# Nanobody design against a bacterial FeS cluster biogenesis domain-containing protein

Target sequence: MNITFTPSAQERINQLRGEVSGQLHLYYDTEGCGCGNSGIFSIRLVDEATPEDMTIDSNVGPVLVKRWSSHFLDQDMTLDYNAEKKALILKSDGQYFNTNVLVTDQTGCVLTVRS

Starting nanobody, numbered sequentially rather than by an antibody scheme: EVQLVESGGGLVQPGGSLTLSCAASGSIGNIHMLAWYRQAPGKKRELVAGILKSGTIYYMDSVKGRFTISRDNAKNSVYLQMNSLRAEDTAVYYCAAMSKPHGSPPRPYWGQGTLVTVSS

Modelled complex:
């Protein structure tokens, strides 16, 4: 299982995370942070893996995922960035998993670029 | 659309047992996983157990050996047998259906919840 981060997606993630530390976790959010958004994949920065985690290979290093949620993903995926919409896109050949991937800190707070 | 109807919640003493039931109806052809989640007061909703269309089963660590998830494909129903109940199992339990439609993002469907109270 592999994710390729496009150069623009890498730049966008670095811009969003700033100095926030942690390992990337491709997170299937079922917690519902009061936004009615349960059941989407997001990127969460986490300090450590748990026993329920597995790793996905990527061109930016290993990416964590919950073992049970990996069944909703494909073997080869791309994280891309749509600069026109300012949106990160997680996709595979013939499928979109999320066309507006949020990046959060380890507490689940959405990271935005301060302007 | 998928509709989920839960039943079986109630008050039970520690060490007791309950069986939760959930019937799925509607556009069920794309359901990839049926699951039970729970939310205790002041806590985040968490996966308790899941069963994939393939038959693969997942449990959270604290319920392994005590809870059993099962499915009846003929009735499009999922069950959670909860044995050796503890006060920490007190929560609202939600049935969930996780779809994997072809060419679309996966989507969850939720039941209304059923309350389980474990108290002496």
């Amino acid at each position: 299982m592999n994710i390729t981060f496009t150069p623009s997606a890498q730049e966008r993630i670095n811009q969003l995370r700033g100095e926030v530390s942690g390992q990337l976790h491709l997170y299937y959010d079922t917690e519902g942070c009061g936004c009615g958004n349960s059941g989407i994949f997001s990127i969460r920065l986490v300090d450590e893996a748990t026993p329920e985690d597995m790793t996905i290979d990527s061109n930016v290093g290993p990416v964590l995922v919950k073992r049970w949620s990996s069944h909703f993903l494909d073997q080869d995926m791309t994280l891309d960035y749509n600069a026109e919409k300012k949106a990160l896109i997680l996709k595979s050949d013939g499928q979109y998993f999320n066309t507006n991937v949020l990046v959060t800190d380890q507490t689940g707070c959405v990271l935005t670029v301060r302007s | 659309e998928v509709q989920l109807v839960e039943s079986g919640g109630g008050l039970v003493q520690p060490g007791g047992s309950l069986t939760l039931s959930c019937a799925a109806s509607g556009s069920i052809g794309n359901i990839h996983m049926l699951a039970w989640y729970r939310q205790a007061p002041g806590k985040k909703r968490e996966l308790v157990a899941g069963i994939l269309k393939s038959g693969t089963i997942y449990y959270m660590d604290s319920v392994k050996g005590r809870f059993t998830i099962s499915r009846d494909n003929a009735k499009n129903s999922v069950y959670l047998q909860m044995n050796s109940l503890r006060a920490e199992d007190t929560a609202v339990y939600y049935c969930a259906a996780m779809s994997k439609p072809h060419g679309s993002p996966p989507r969850p469907y939720w039941g209304q919840g059923t309350l389980v109270t474990v108290s002496s």

Every structure and outcome here is a computed view of the interface, not a laboratory measurement.

## Trial 1

Does P108F, in CDR3 of a starting binder that cannot be placed reliably on the target, strengthen, weaken or preserve binding?

It weakens it, by this prediction, so the starting design remains the current lead. The variant cannot be placed either, leaving no contacts to explain the loss.

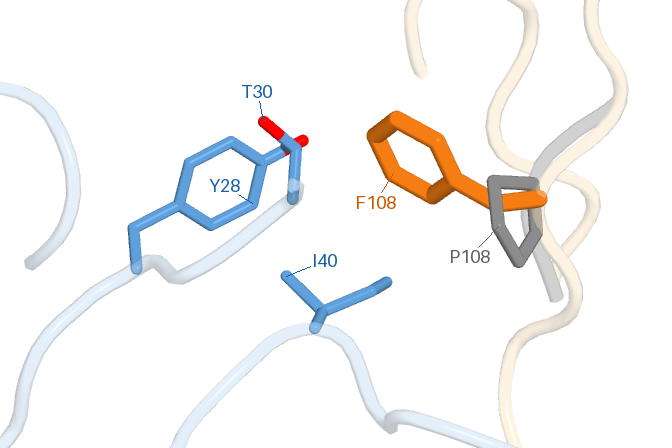
P108F near target Y28, T30 and I40, with the old binder overlaid on the new pose, the old side chain gray, the new one orange and target residues blue. Throughout, dashed lines are the polar contacts of just the one model drawn; the text follows the consensus of the predictions, so the two can differ.

## Trial 2

Is H32D, at a CDR1 histidine whose contacts are unknown, good or bad news for binding?

It is predicted to be good news, and H32D joins the current lead. The binder now has a credible pose, although its D32 makes no lasting target contact. The smaller, acidic side chain may favor a useful loop shape, but contacts do not explain the gain.

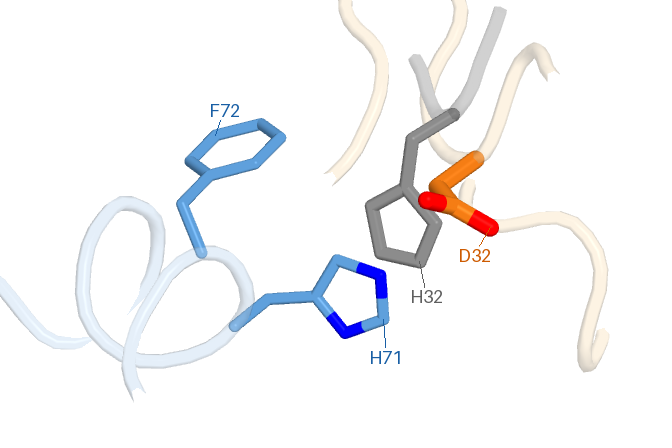
H32D with target H71 and F72.

## Trial 3

Do D32N, L52D, Y58G and P101L together raise binding? Binder D32 has no regular partner, CDR2 L52 rests on target H71, CDR2 Y58 on target R67 and W68, and CDR3 P101 on target F97.

They don't; predicted binding falls sharply, and the current lead stays. No reliable pose remains. Three packing side chains change at once, and lost nonpolar surface in CDR2 is one plausible cause.

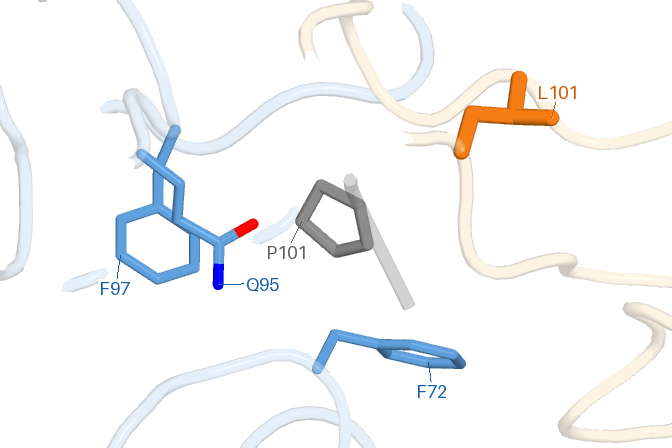
P101L overlaid on the earlier pose, with target F72, Q95 and F97.

## Trial 4

What is the best estimate for M33R, Y58Q, P101I and P108W? CDR1 M33 lies against target W68 and F72, binder Y58 against target R67 and W68, and the two prolines against target F97 and G39, respectively.

Binding is predicted to weaken greatly, and the set is dropped. The binder loses its defined placement. Putting a charged arginine where methionine meets two aromatic rings may be costly, though the other substitutions could matter as much.

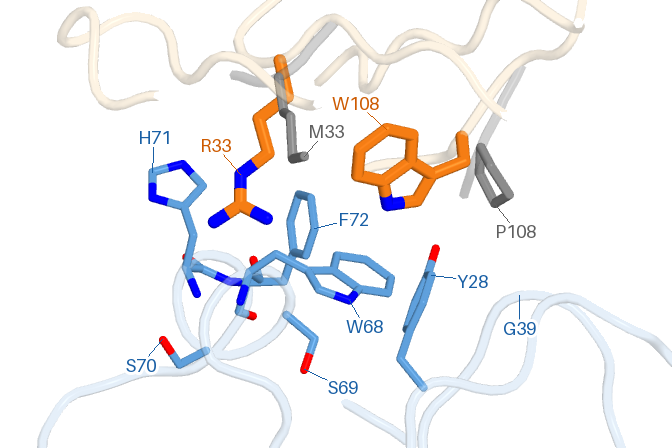
M33R and P108W overlaid on the earlier pose, near target Y28, G39, W68 and F72.

## Trial 5

Is S104G, at a CDR3 serine that only brushes target Y96, good or bad news?

Neither, by this prediction, so the current lead keeps its serine. The glycine grazes target Q95 and Y96. Removing the side chain changes little, suggesting that its hydroxyl contributes little here.

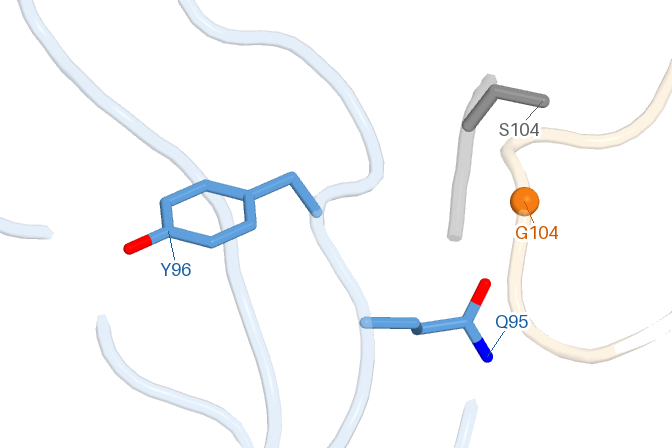
S104G with target Q95 and Y96.

## Trial 6

Does binding rise with S99I, P101W, S104D and P108G, all in CDR3? The serines lightly touch target F72 and Y96, respectively, while the prolines sit against target F97 and G39.

It doesn't; it is predicted to drop steeply, and the current lead stands. The pose becomes uncertain. Proline restricts the backbone, so replacing two may loosen the loop, but the added bulk and charge are also suspects.

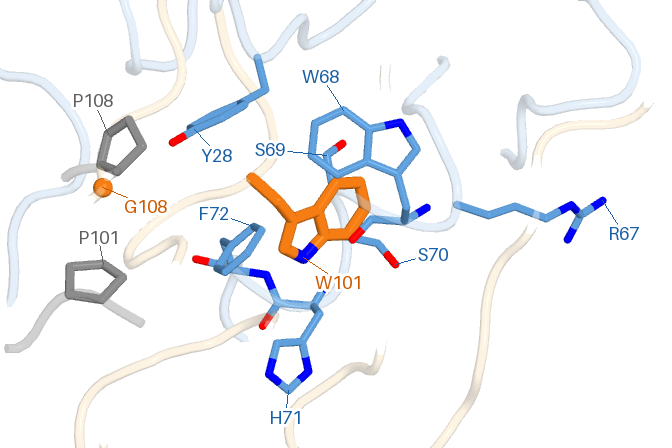
P101W and P108G overlaid on the earlier pose, with target Y28 and R67 through F72.

## Trial 7

Does D32Y, at a CDR1 aspartate with no persistent target contact, strengthen, weaken or preserve binding?

It weakens it greatly, by this prediction, and the aspartate stays. No dependable pose emerges. Histidine and tyrosine both fare worse than aspartate, suggesting that this position prefers a small acidic group to a ring, for reasons the contacts do not reveal.

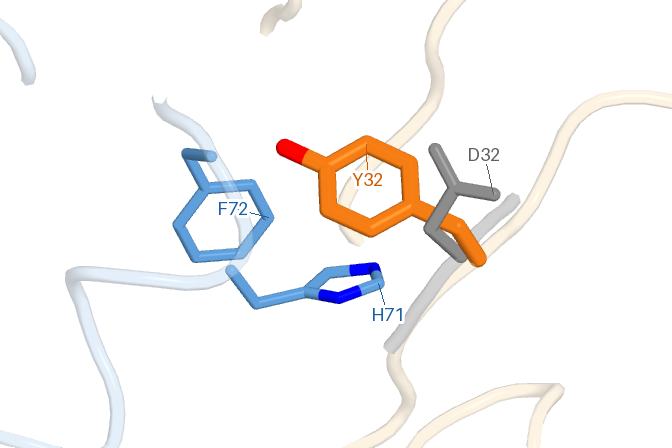
D32Y overlaid on the earlier pose, with target H71 and F72.

## Trial 8

What news do Y58Q, H102R, G103R and P105L bring? Binder Y58 leans on target R67 and W68. The CDR3 residues make only glancing contacts: H102 with target Q95, G103 with target Q95 and Y96, and P105 with target I40, Y96 and F97.

Very bad news for predicted binding, and none is kept. The variant has no clear placement. Losing the tyrosine ring could be responsible, as could crowding two positive charges into the loop.

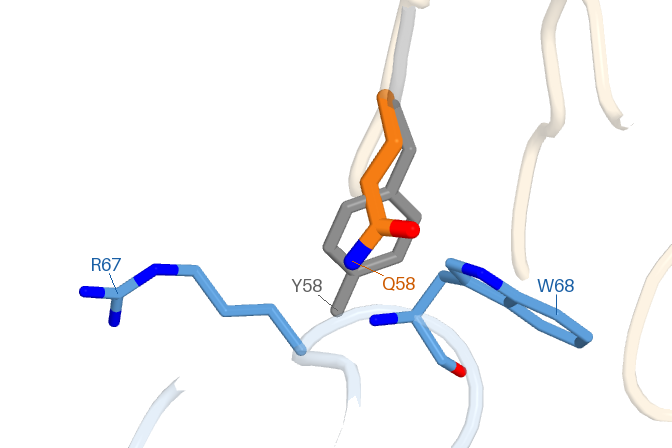
Y58Q overlaid on the earlier pose, with target R67 and W68.

## Trial 9

Do L52Q, M98F, K100H and P108W raise binding? Binder L52 meets target H71, and binder P108 meets target G39. In CDR3, M98 and K100 both press against target F72, and the lysine forms a salt bridge with target D74.

They don't; modelled binding is far lower, and the current lead holds. There is no trustworthy pose to inspect. Histidine, shorter and mostly neutral, would probably lose the salt bridge, but its effect cannot be separated from the rest.

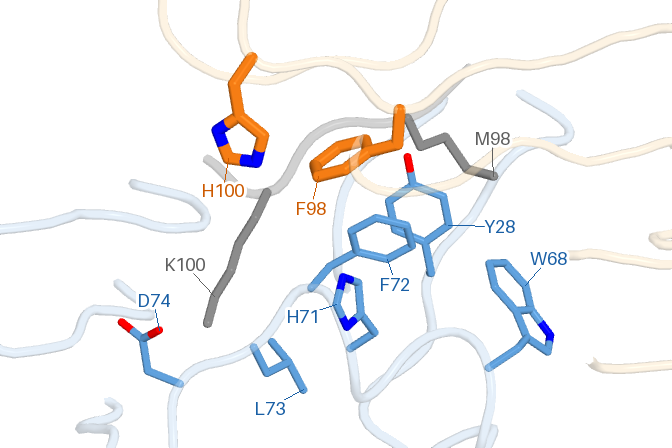
M98F and K100H overlaid on the earlier pose, near target Y28, W68, F72 and D74.

## Trial 10

How is binding expected to respond to Y58A, S99L, G103H and P106M? Binder Y58 rests against target R67 and W68. In CDR3, S99 skims target F72, G103 skims target Q95 and Y96, and P106 skims target Y28, G39, I40 and F97.

It is expected to weaken severely, so the set is discarded. The binder's position is unresolved. Alanine removes an aromatic surface, while three larger side chains may distort CDR3; either change could account for the loss.

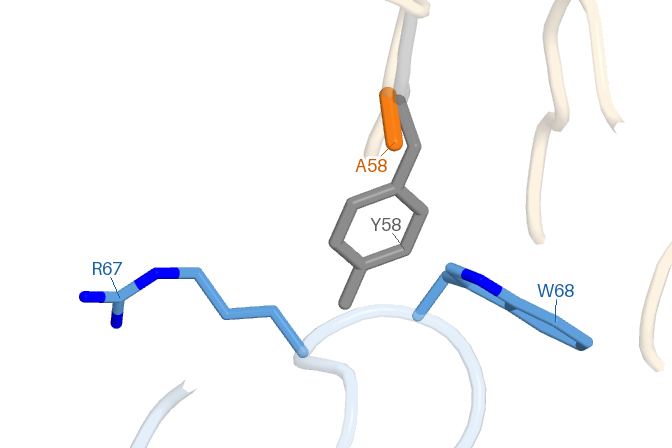
Y58A overlaid on the earlier pose, with target R67 and W68.

## Trial 11

Is H102Y, at a CDR3 histidine that just reaches target Q95, good or bad news?

Neither; predicted binding is about the same, and the histidine stays. The tyrosine does lie more fully against target Q95. A ring resting on this polar side chain may simply bury too little nonpolar surface to help.

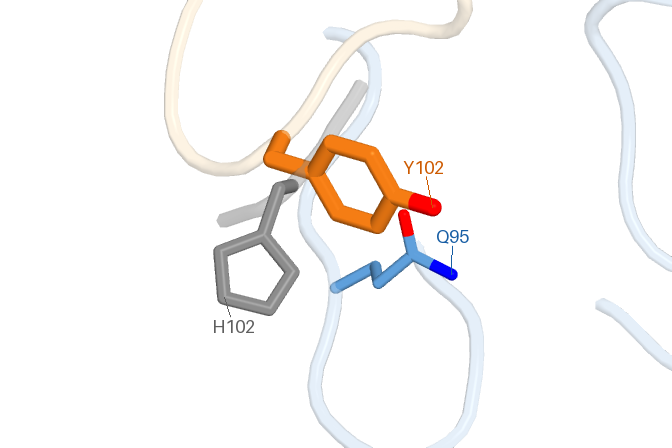
H102Y with target Q95.

## Trial 12

Does Y58G alone, replacing the CDR2 tyrosine that lies on target R67 and W68, raise binding?

It doesn't; it lowers predicted binding sharply, and the tyrosine is retained. With glycine, no convincing pose survives. The ring probably supplies a broad face for the target's arginine and tryptophan, and glycine may also loosen the backbone. This fits the losses in every earlier set that replaces binder Y58.

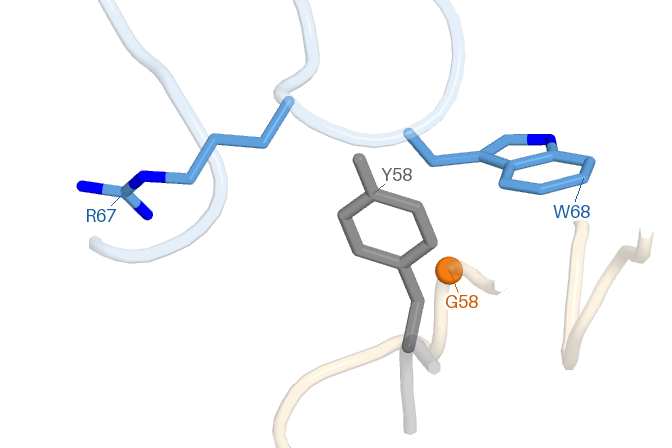
Y58G with target R67 and W68.

## Trial 13

Do L52N, Y58W, S104V and P105F strengthen, weaken or preserve binding? In CDR2, L52 contacts target H71, and Y58 contacts target R67 and W68. In CDR3, S104 grazes target Y96, and P105 grazes target I40, Y96 and F97.

They weaken it greatly, by this prediction, and the current lead is unchanged. The variant finds no settled pose. Keeping binder position 58 aromatic is not enough in this combination, though tryptophan itself may not be at fault.

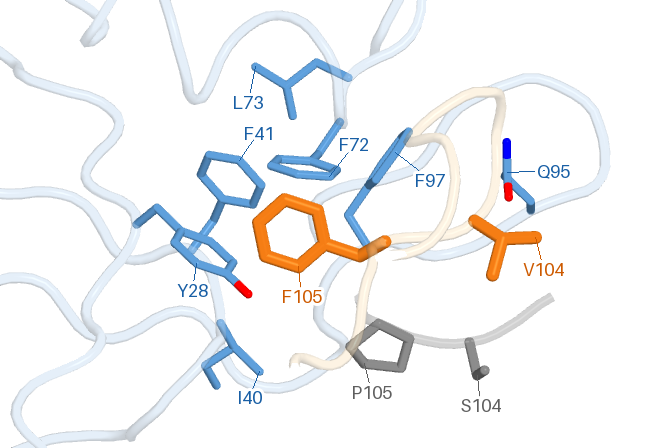
P105F and S104V overlaid on the earlier pose, near target I40, F41, Q95 and F97.

## Trial 14

Are L52G, M98V, G103L and P105Q welcome or unwelcome news? Binder L52 and M98 sit against target H71 and F72, respectively. Binder G103 brushes target Q95 and Y96, and binder P105 brushes target I40, Y96 and F97.

Most unwelcome, with predicted binding far weaker, and none carries forward. No new contacts can be assigned with confidence. Shortening two hydrophobic side chains may leave the target's helix poorly covered, although the other loop substitutions could contribute.

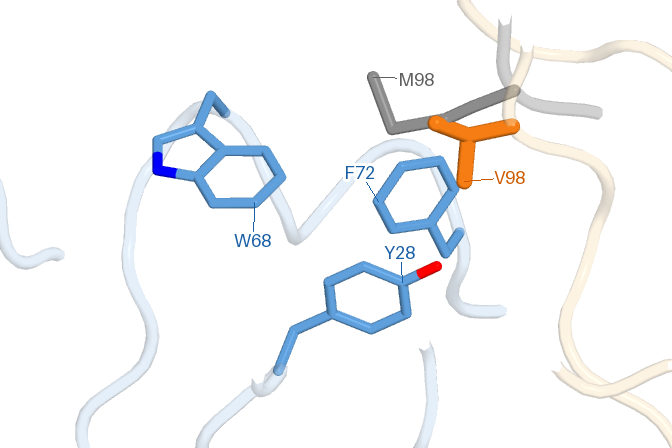
M98V with target Y28, W68 and F72.

## Trial 15

Does P108V, at the CDR3 proline resting on target G39, raise binding?

It does, by a large predicted margin, and P108V joins H32D in the current lead. The valine fits against target Y28 and S38. Elsewhere, binder P106 now presses on target F72, framework D61 meets target P51, and framework W110 hydrogen-bonds to the backbone of target N37. Binder P101 loses its packing with target F97.

These scattered changes suggest that a compact, branched side chain, free of proline's backbone constraint, lets the binder settle differently. Removing proline may not suffice, since phenylalanine here fares worse than proline in the starting design.

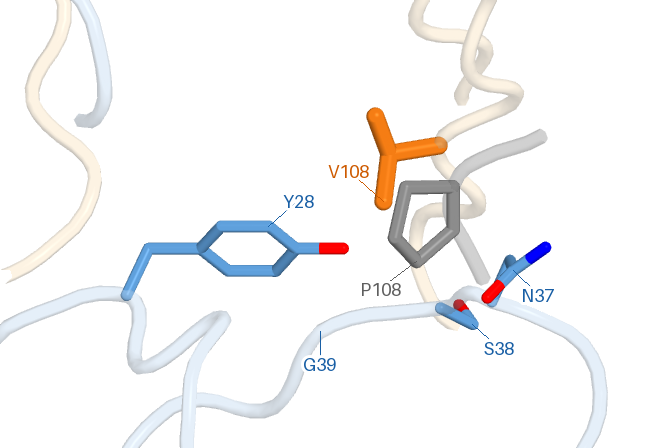
P108V with target Y28, N37, S38 and G39.

## Trial 16

What is the best estimate for M98F, S99T, G103T and S104G, all in CDR3? Binder M98 now nestles among target Y28, W68 and F72. The others make faint contacts: S99 with target F72, G103 with target G94 and Q95, and S104 with target Q95.

Binding is predicted to strengthen, and all four enter the current lead. Binder F98 meets the same aromatic cluster, T103 lies against target Q95, and G104 skims target Q95, Y96 and F97, while binder T99 has no consistent partner. Binder D32 gains packing and a hydrogen bond with target H71 as binder Y58 loses both, and binder K100 stops packing against target F72.

Phenylalanine may suit the cluster through ring-to-ring packing, but no substitution can take sole credit. M98F also belongs to the much weaker predicted variant of trial 9, and S104G alone is neutral in trial 5.

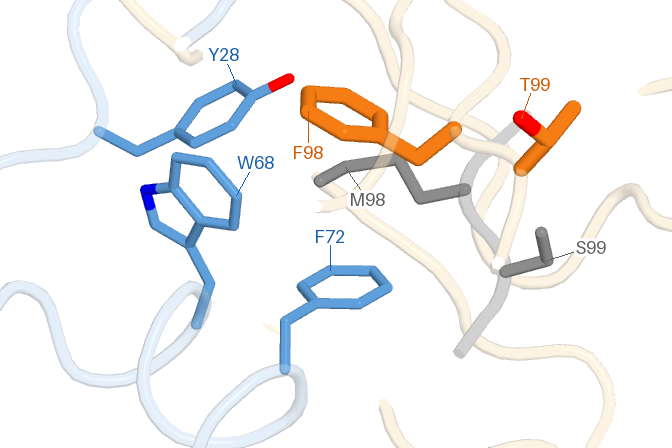
M98F and S99T with target Y28, W68 and F72.

## Trial 17

Is V108W, at a CDR3 valine that now only grazes target Y28, T30 and N37, good or bad news?

It is very bad news for predicted binding, and the valine stays. The binder can no longer be placed reliably. Tryptophan is probably too bulky for this spot, consistent with the loss for phenylalanine in trial 1.

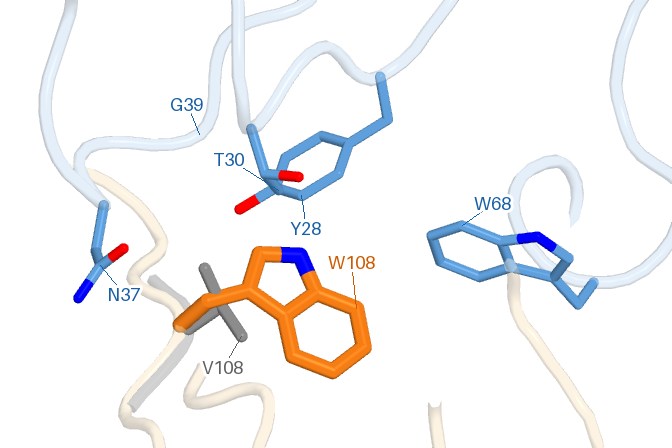
V108W overlaid on the earlier pose, with target Y28, T30, N37, G39 and W68.

## What does this target want from a binder?

The best design carries H32D, M98F, S99T, G103T, S104G and P108V. It is predicted to bind far better than the start, with moderate confidence in the modelled interface.

Final sequence: EVQLVESGGGLVQPGGSLTLSCAASGSIGNIDMLAWYRQAPGKKRELVAGILKSGTIYYMDSVKGRFTISRDNAKNSVYLQMNSLRAEDTAVYYCAAFTKPHTGPPRVYWGQGTLVTVSS

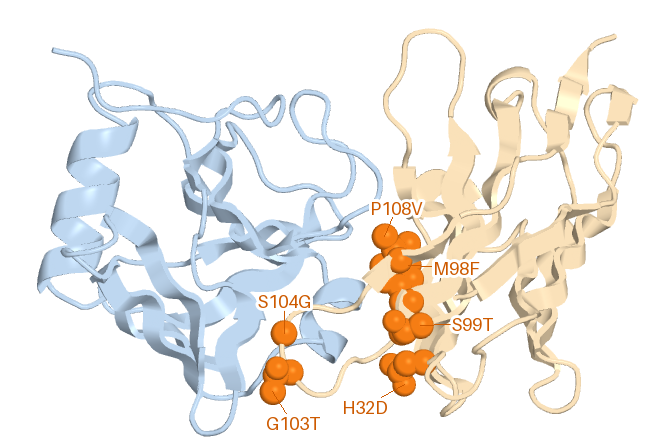
The final complex, with the target pale blue, the binder pale orange and side chains that differ from the start as orange spheres.

The predictions favor hydrophobic and aromatic cover for the target's helical residues R67, W68, H71 and F72 and its strand residue Y28. Binder M33, L52, Y58, F98 and framework L47 provide it, with the tyrosine at 58 supported by a single-substitution comparison. They also favor aspartate at binder position 32, which hydrogen-bonds to target H71 in the final model, and a compact valine at binder position 108.

Along the target's strands, binder P105 lies on target F41 and F97, and binder T103 on target Q95. Binder P106 meets target Y28, F41 and F72, and its backbone hydrogen-bonds to that tyrosine. Framework K44, R45 and D61 add hydrogen bonds to target loop residues T107, E31 and E52, respectively, and framework W110 rests on target T30.

The predictions disfavor rings at binder position 32, large aromatics at 108 and removal of the side chain at 58. Polar residues or glycine at binder position 52, and replacements of binder P101, P105 or P106, also look risky, though they appear only in combination with other substitutions.